# Reading a nanobody interface with a RidA family protein

The target is a RidA family protein from Eubacteriales, or possibly one domain of it. The site spans helices and neighboring strands, where acidic side chains sit beside hydrophobic ones.

Target sequence: MITENYSVSFFGLDPRYYSIAIIGNIWNIAADKVYEETGIRISGEIQESYIVGQDDEELNNTIIFTIQSTRVPHEIANSTEYWNAYEAVLEEVRYRLGNPRMNLTVADINVTNFELI

Starting nanobody: EVQLLESGGGEVQPGGSLRLSCAASGFTVSTSKMHWYRQAPGKQREWVSTITFFGTIDYASSVKGRFTISRDNAKNTLYLQMSSLRAEDTAVYYCAKNGLDFETKEVQMYWGQGTLVTVKP

The predicted pose of the binder on its target:
């Protein structure tokens, strides 16, 4: 099944103060508000990542936080409405994190589900 | 398809007022980050105002206190109320929305065709 994967990375967050759990709570608050208005829940998988091989010495050898979200077409068939909800969640999360540097990667993916037999 | 259609421009005296409208289709205005931009003759397009999903509003310093951005959910329409208009406010005004191009995966701006505001002595 063809859909989109959205991957956002936030740079420069202090890992002494931010964790997967703290960022997850911030994401849930924003996603709940967007869901109340749109009926679209933007979920994500959060991971810590370690940057290597970067020319920017401020970022090289630092921890970043990455959140991946995939549109599930049978839940949300309209990719434009999913994107609008995603952007709203992302803007709110970024604001609550103090407007850190970020990048966003968007890719087409093919999802195949292997059900229990 | 995202479509944006501005209206309400016209000719006005200095100190006058106008209300611009941006009728939207293909998405919901009240759950989108929406912008007004303007382009004066011979100049680059400049940002005027933004309203976010959560209702945070911001203005360019040149218009703060004189312009008000708003939206009407029932009409799916974005507004710009302009008051205390000056000659330097003469421009084509555009409403705009961030969007994702699903072929290129680029975030880019969708624009309306614009509406002309002329402030004359």
């Amino acid at each position: 099944m063809i859909t989109e994967n959205y991957s956002v990375s936030f740079f420069g967050l202090d890992p002494r103060y931010y964790s997967i759990a703290i960022i997850g709570n911030i994401w849930n608050i924003a996603a709940d508000k967007v869901y109340e208005e749109t009926g679209i829940r933007i979920s994500g998988e959060i991971q810590e990542s370690y940057i290597v091989g970067q020319d920017d010495e401020e970022l090289n050898n630092t921890i970043i936080f990455t959140i991946q979200s995939t549109r599930v077409p049978h839940e949300i068939a309209n990719s434009t409405e999913y994107w609008n909800a995603y952007e709203a969640v992302l803007e709110e999360v970024r604001y609550r994190l103090g407007n850190p540097r970020m990048n966003l990667t968007v890719a087409d993916i093919n999802v195949t589900n292997f059900e229990l037999i | 398809e995202v479509q944006l259609l501005e209206s309400g421009g016209g000719e006005v005296q200095p100190g006058g007022s106008l209300r611009l409208s941006c009728a939207a289709s293909g998405f919901t205005v009240s759950t989108s980050k929406m912008h007004w931009y303007r382009q004066a003759p011979g100049k680059q397009r400049e940002w005027v105002s933004t309203i976010t999903f959560f209702g945070t509003i911001d203005y360019a310093s040149s218009v703060k206190g004189r312009f008000t951005i708003s939206r009407d959910n029932a009409k799916n329409t974005l507004y710009l109320q302009m008051s205390s208009l000056r000659a330097e406010d003469t421009a084509v005004y555009y409403c705009a929305k961030n969007g994702l191009d699903f072929e290129t995966k680029e975030v880019q701006m969708y624009w309306g065709q614009g509406t002309l505001v002329t402030v004359k002595p």

Every structure and binding change here is computed by a model, and none is measured. Numbering runs sequentially along each chain rather than by an antibody scheme. Each candidate is made from, and compared with, the best design so far, called the incumbent.

## 1. K33->D and V107->L

True or false: this candidate would outperform the starting design.

Result: False, it is predicted to underperform badly. Binder K33 in CDR1 originally forms a salt bridge with target E91, and V107 in CDR3 touches target W83. The candidate has no reliable pose. Aspartate may repel E91, but the two substitutions cannot be judged separately.

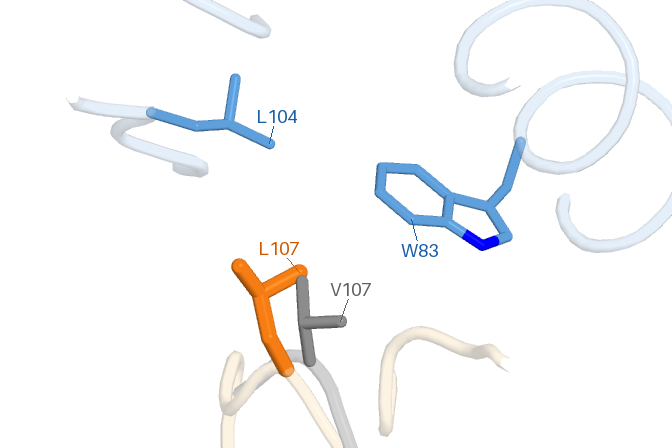
V107->L is shown near target W83 and L104, with the old side chain gray, the new one orange and target residues blue. The close-ups each come from a single predicted structure, whose polar contacts are dashed; some don't hold up in repeat predictions, and the text doesn't count them.

## 2. F53->Y and F54->I

After these CDR2 substitutions, how well does the nanobody bind?

Result: Less well, the model predicts. Binder F53 lies against target V34, E37, T38 and A88, and F54 against target K33, V34 and E92. Adding a hydroxyl to one ring and removing the other leaves the placement uncertain, so contacts cannot explain the loss.

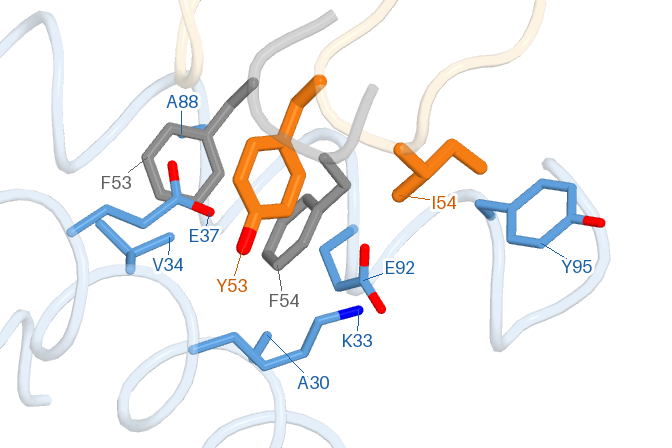
F53->Y and F54->I are shown near target V34, E37, A88 and E92.

## 3. K33->R, K97->H and N98->E

What happens to binding with these three substitutions?

Result: Predicted binding weakens. In the incumbent's CDR3, K97 hydrogen-bonds to target N84 and N98 to target E87. No dependable pose emerges, but losing positive charge and adding negative charge plausibly suits this acidic helix poorly.

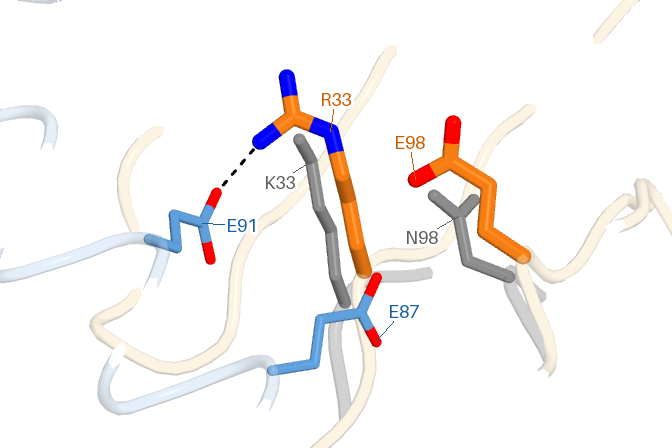
K33->R and N98->E are shown with target E87 and E91.

## 4. N98->P and F102->V

True or false: this CDR3 pair would beat the incumbent.

Result: False, it is expected to bind less well. Proline removes the amide side chain facing target E87, while valine replaces a ring resting on target E4, S79 and T80. Either could matter, and the model cannot place the candidate confidently.

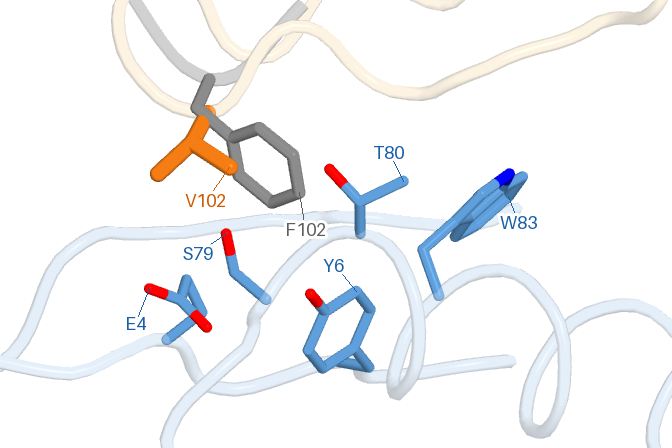
F102->V is shown with target E4, S79, T80 and W83.

## 5. K33->T

After K33->T, how well does the nanobody bind?

Result: About as well as before, by prediction, so the incumbent stays. Threonine still touches target E91 and replaces the salt bridge with a hydrogen bond. Positive charge here seems dispensable.

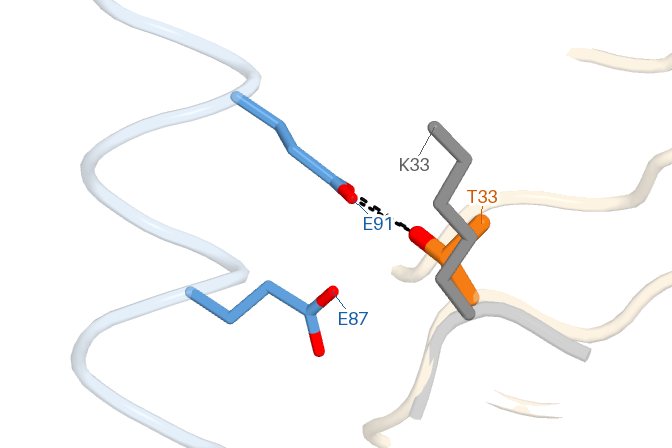
K33->T is shown with target E87 and E91.

## 6. K33->T, N98->L and F102->H

What happens if K33->T comes with N98->L and F102->H?

Result: Predicted binding improves, and all three carry forward. Binder T33 touches target E91, L98 trades a hydrogen bond for packing against target W83 and E87, and H102 rests on target S79 and T80, hydrogen-bonding to the latter. Binder K97 also exchanges its bond to target N84 for a salt bridge with E87. Since K33->T alone ties, the gain probably involves one or both CDR3 substitutions.

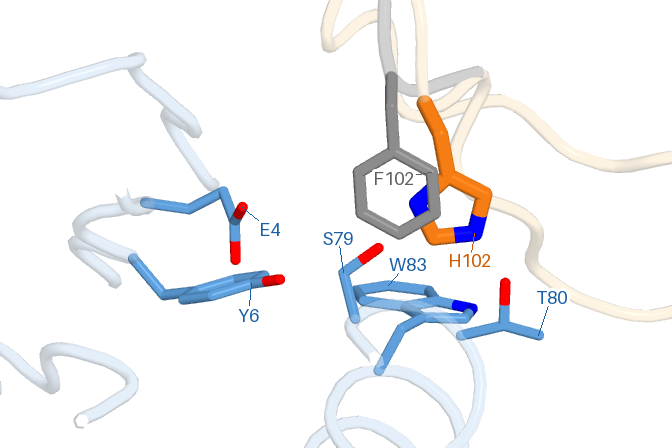
F102->H is shown with target E4, S79, T80 and W83.

## 7. L98->R

True or false: L98->R would outperform the incumbent.

Result: False, the two are predicted to tie, and leucine stays. Packing against target W83 and E87 gives way to a backbone hydrogen bond with W83. New hydrogen bonds from binder T33 to target E91 and binder K97 to target N84 may compensate.

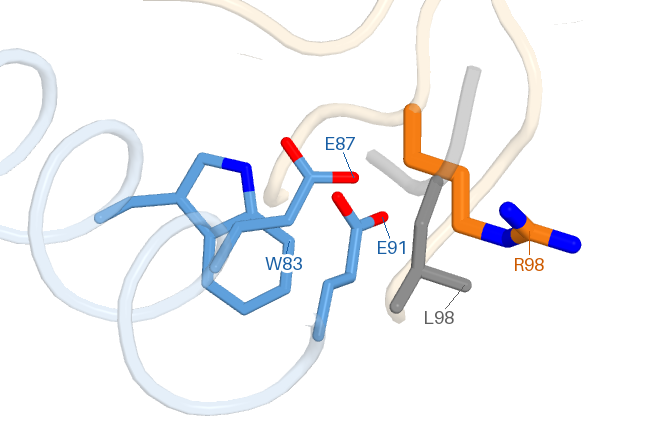
L98->R is shown with target W83, E87 and E91.

## 8. F53->Y and D58->F

After this CDR2 pair, how well does the nanobody bind?

Result: Better, the model predicts, and both join the incumbent. The pose shifts, with binder Y53 keeping only target T38 among its former partners. Binder D58 has no steady contact, whereas F58 lies against target E92 and Y95. Binder H35 and framework W47 now reach target E91 and Y95, respectively. Replacing an acid with a ring beside a glutamate and a tyrosine makes chemical sense, although neither substitution is isolated.

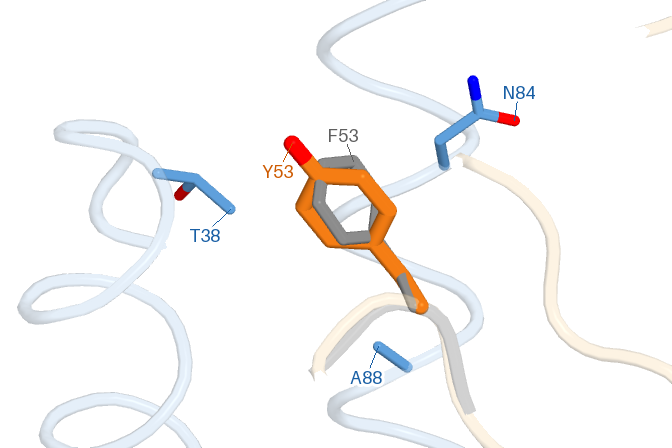
F53->Y is shown with target T38, N84 and A88, the old binder laid onto the new pose.

## 9. L98->N

What happens if L98->N restores the starting residue?

Result: Predicted binding falls sharply, and no reliable pose remains. Leucine covers target W83 and E87. Given arginine's earlier tie, this position may need a side chain with more hydrocarbon than asparagine offers.

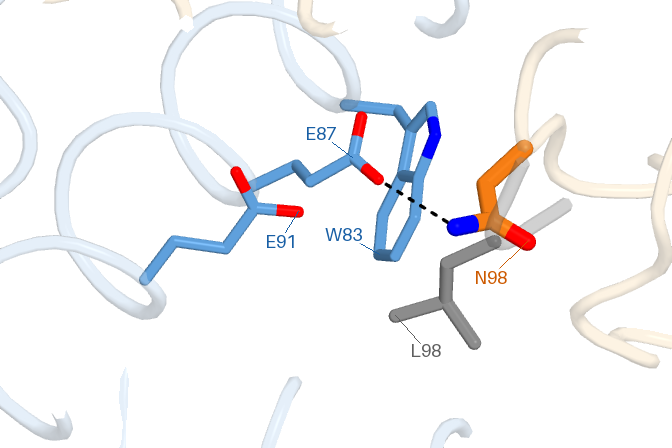
L98->N is shown with target W83, E87 and E91.

## 10. F58->R, L98->S and V107->A

True or false: this trio would bind better than the incumbent.

Result: False, it is predicted to bind far worse. Three hydrophobic contacts change together: binder F58 on target E92 and Y95, L98 on target W83 and E87, and V107 on target L104 and V106. Lost packing is a reasonable inference, but there is no trustworthy pose to check.

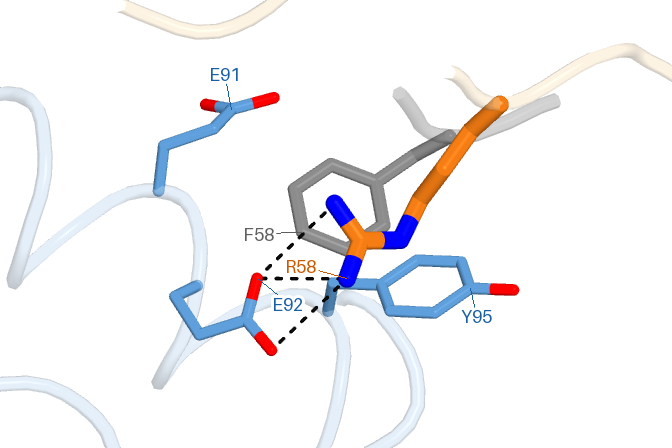
F58->R is shown with target E91, E92 and Y95.

## 11. T33->Y

After T33->Y, how well does the nanobody bind?

Result: Far less well, by prediction. Threonine touches target E87, while tyrosine reaches target A88, E91, E92 and Y95 and hydrogen-bonds to E92. Yet binder H35 loses target E91, and binder W47 loses target Y95. The large ring may displace useful neighbors, so a well-connected residue need not make a better interface.

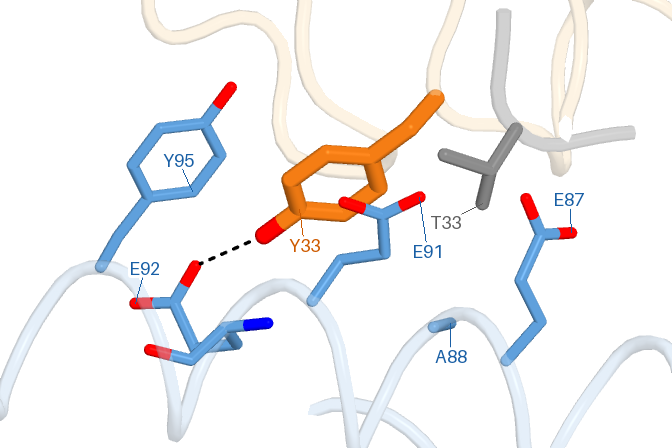
T33->Y is shown with target E87, A88, E91, E92 and Y95.

## 12. T33->V and F54->L

What happens to binding if we take these two together?

Result: Modelled binding gets weaker. Binder V33 touches target E91 as well as E87. Binder L54 keeps target V34 and E37, exchanging target A88 for K33 and E92. Again, binder H35 and W47 lose their contacts with target E91 and Y95. This candidate alone cannot tell us which substitution is responsible.

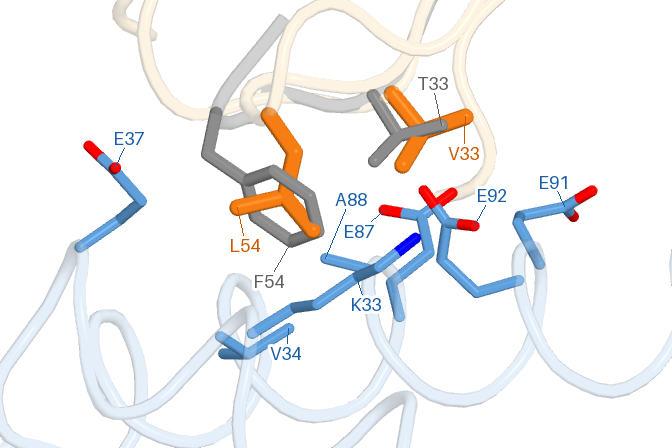
F54->L and T33->V are shown with target V34, E37, E87 and E91.

## 13. T31->S and H102->T

True or false: these smaller side chains would outperform the incumbent.

Result: False, the prediction is a tie, and neither is kept. In CDR1, serine preserves the backbone hydrogen bond to target N84. Binder T102 gives up histidine's packing and hydrogen bonds with target S79 and T80, suggesting that these contribute little here.

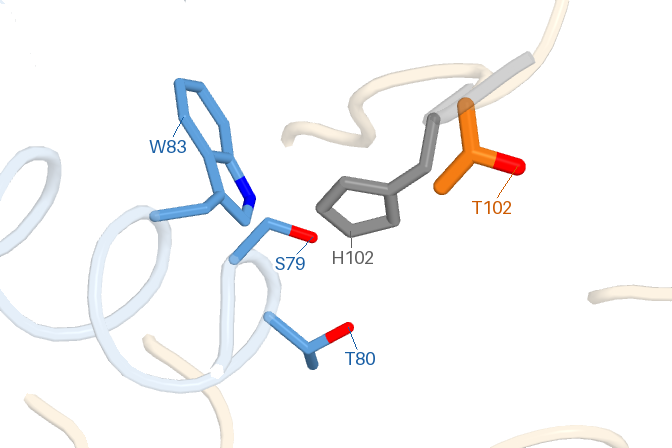
H102->T is shown with target S79, T80 and W83.

## 14. F54->L

After F54->L alone, how well does the nanobody bind?

Result: Far better, the model predicts, and this becomes the incumbent. Leucine keeps target V34 and E37 and trades A88 for T38. Binder T52 picks up target A88, W47 reaches target N99, and H102 meets target W83, although Y53 leaves target T38 and L100 leaves target Y6. The smaller side chain may let the surfaces settle together. The comparison also points to T33->V as the liability in candidate 12.

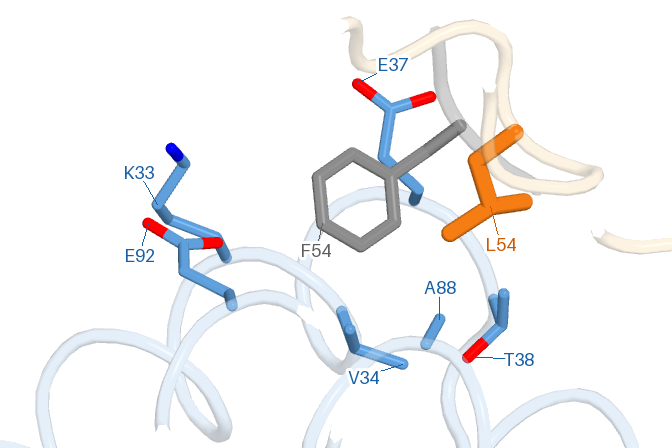
F54->L is shown with target V34, E37, T38 and A88.

## 15. Y53->S

What happens if we go with Y53->S?

Result: Predicted binding weakens. The incumbent's tyrosine lies across target N84, A85 and A88, whereas serine hydrogen-bonds to the backbone of N84. That bond apparently cannot replace the ring's broad surface.

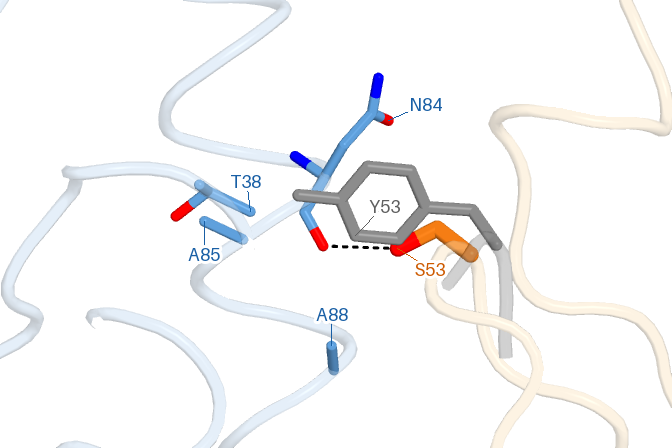
Y53->S is shown with target T38, N84, A85 and A88.

## 16. T33->R and T50->R

True or false: two arginines facing the acidic helix would beat the incumbent.

Result: False, predicted binding is far weaker. Binder R33 keeps target E87 and forms a salt bridge with E91, but R50 in CDR2 only grazes E91, which threonine sits against. Binder H35 loses target E91, and W47 loses target Y95 and N99. Crowding may outweigh the charge attraction.

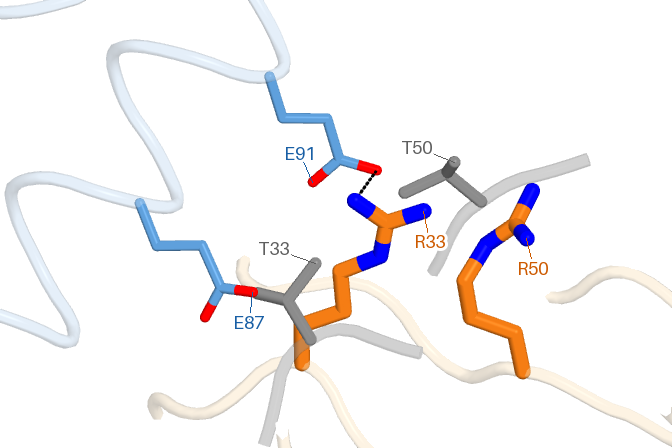
T33->R and T50->R are shown with target E87 and E91.

## What this target wants

The best design is candidate 14, which has a confidently modelled interface and is predicted to bind far better than the start. It carries K33->T, F53->Y, F54->L, D58->F, N98->L and F102->H.

Final sequence: EVQLLESGGGEVQPGGSLRLSCAASGFTVSTSTMHWYRQAPGKQREWVSTITYLGTIFYASSVKGRFTISRDNAKNTLYLQMSSLRAEDTAVYYCAKLGLDHETKEVQMYWGQGTLVTVKP

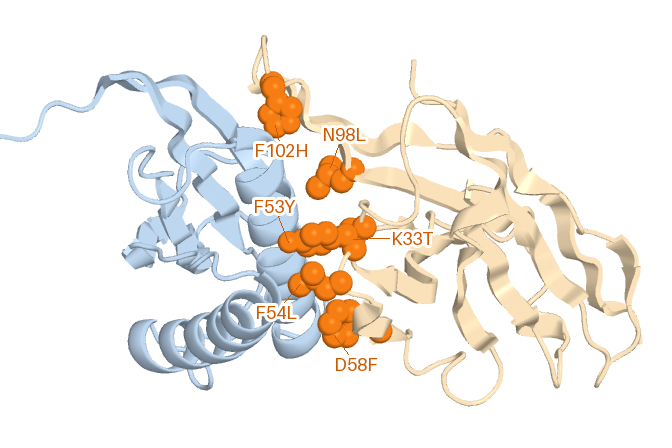
The final complex shows the target in pale blue and the binder in pale orange, with side chains that differ from the start as orange spheres.

The predictions favor well-fitted packing, even on this acidic surface. The clearest evidence supports binder L54 against target V34, E37 and T38, binder L98 against target W83 and E87, and a ring at binder 53 over target N84, A85 and A88. An aromatic at binder 58, joining W47 beside target Y95, also looks favorable, though it is never tested alone.

Binder L100, K105 and V107 cover the target's strands, with K105 forming a salt bridge to target D108, but their individual contributions are untested. Binder positions 31 and 102 appear tolerant.

At binder 33, the predictions favor small, polar threonine, which leaves H35 and W47 in contact with the target. They disfavor bulk or valine there in the final pose, short polar residues at 53 or 98, and paired arginines at 33 and 50, however inviting the target's glutamates look.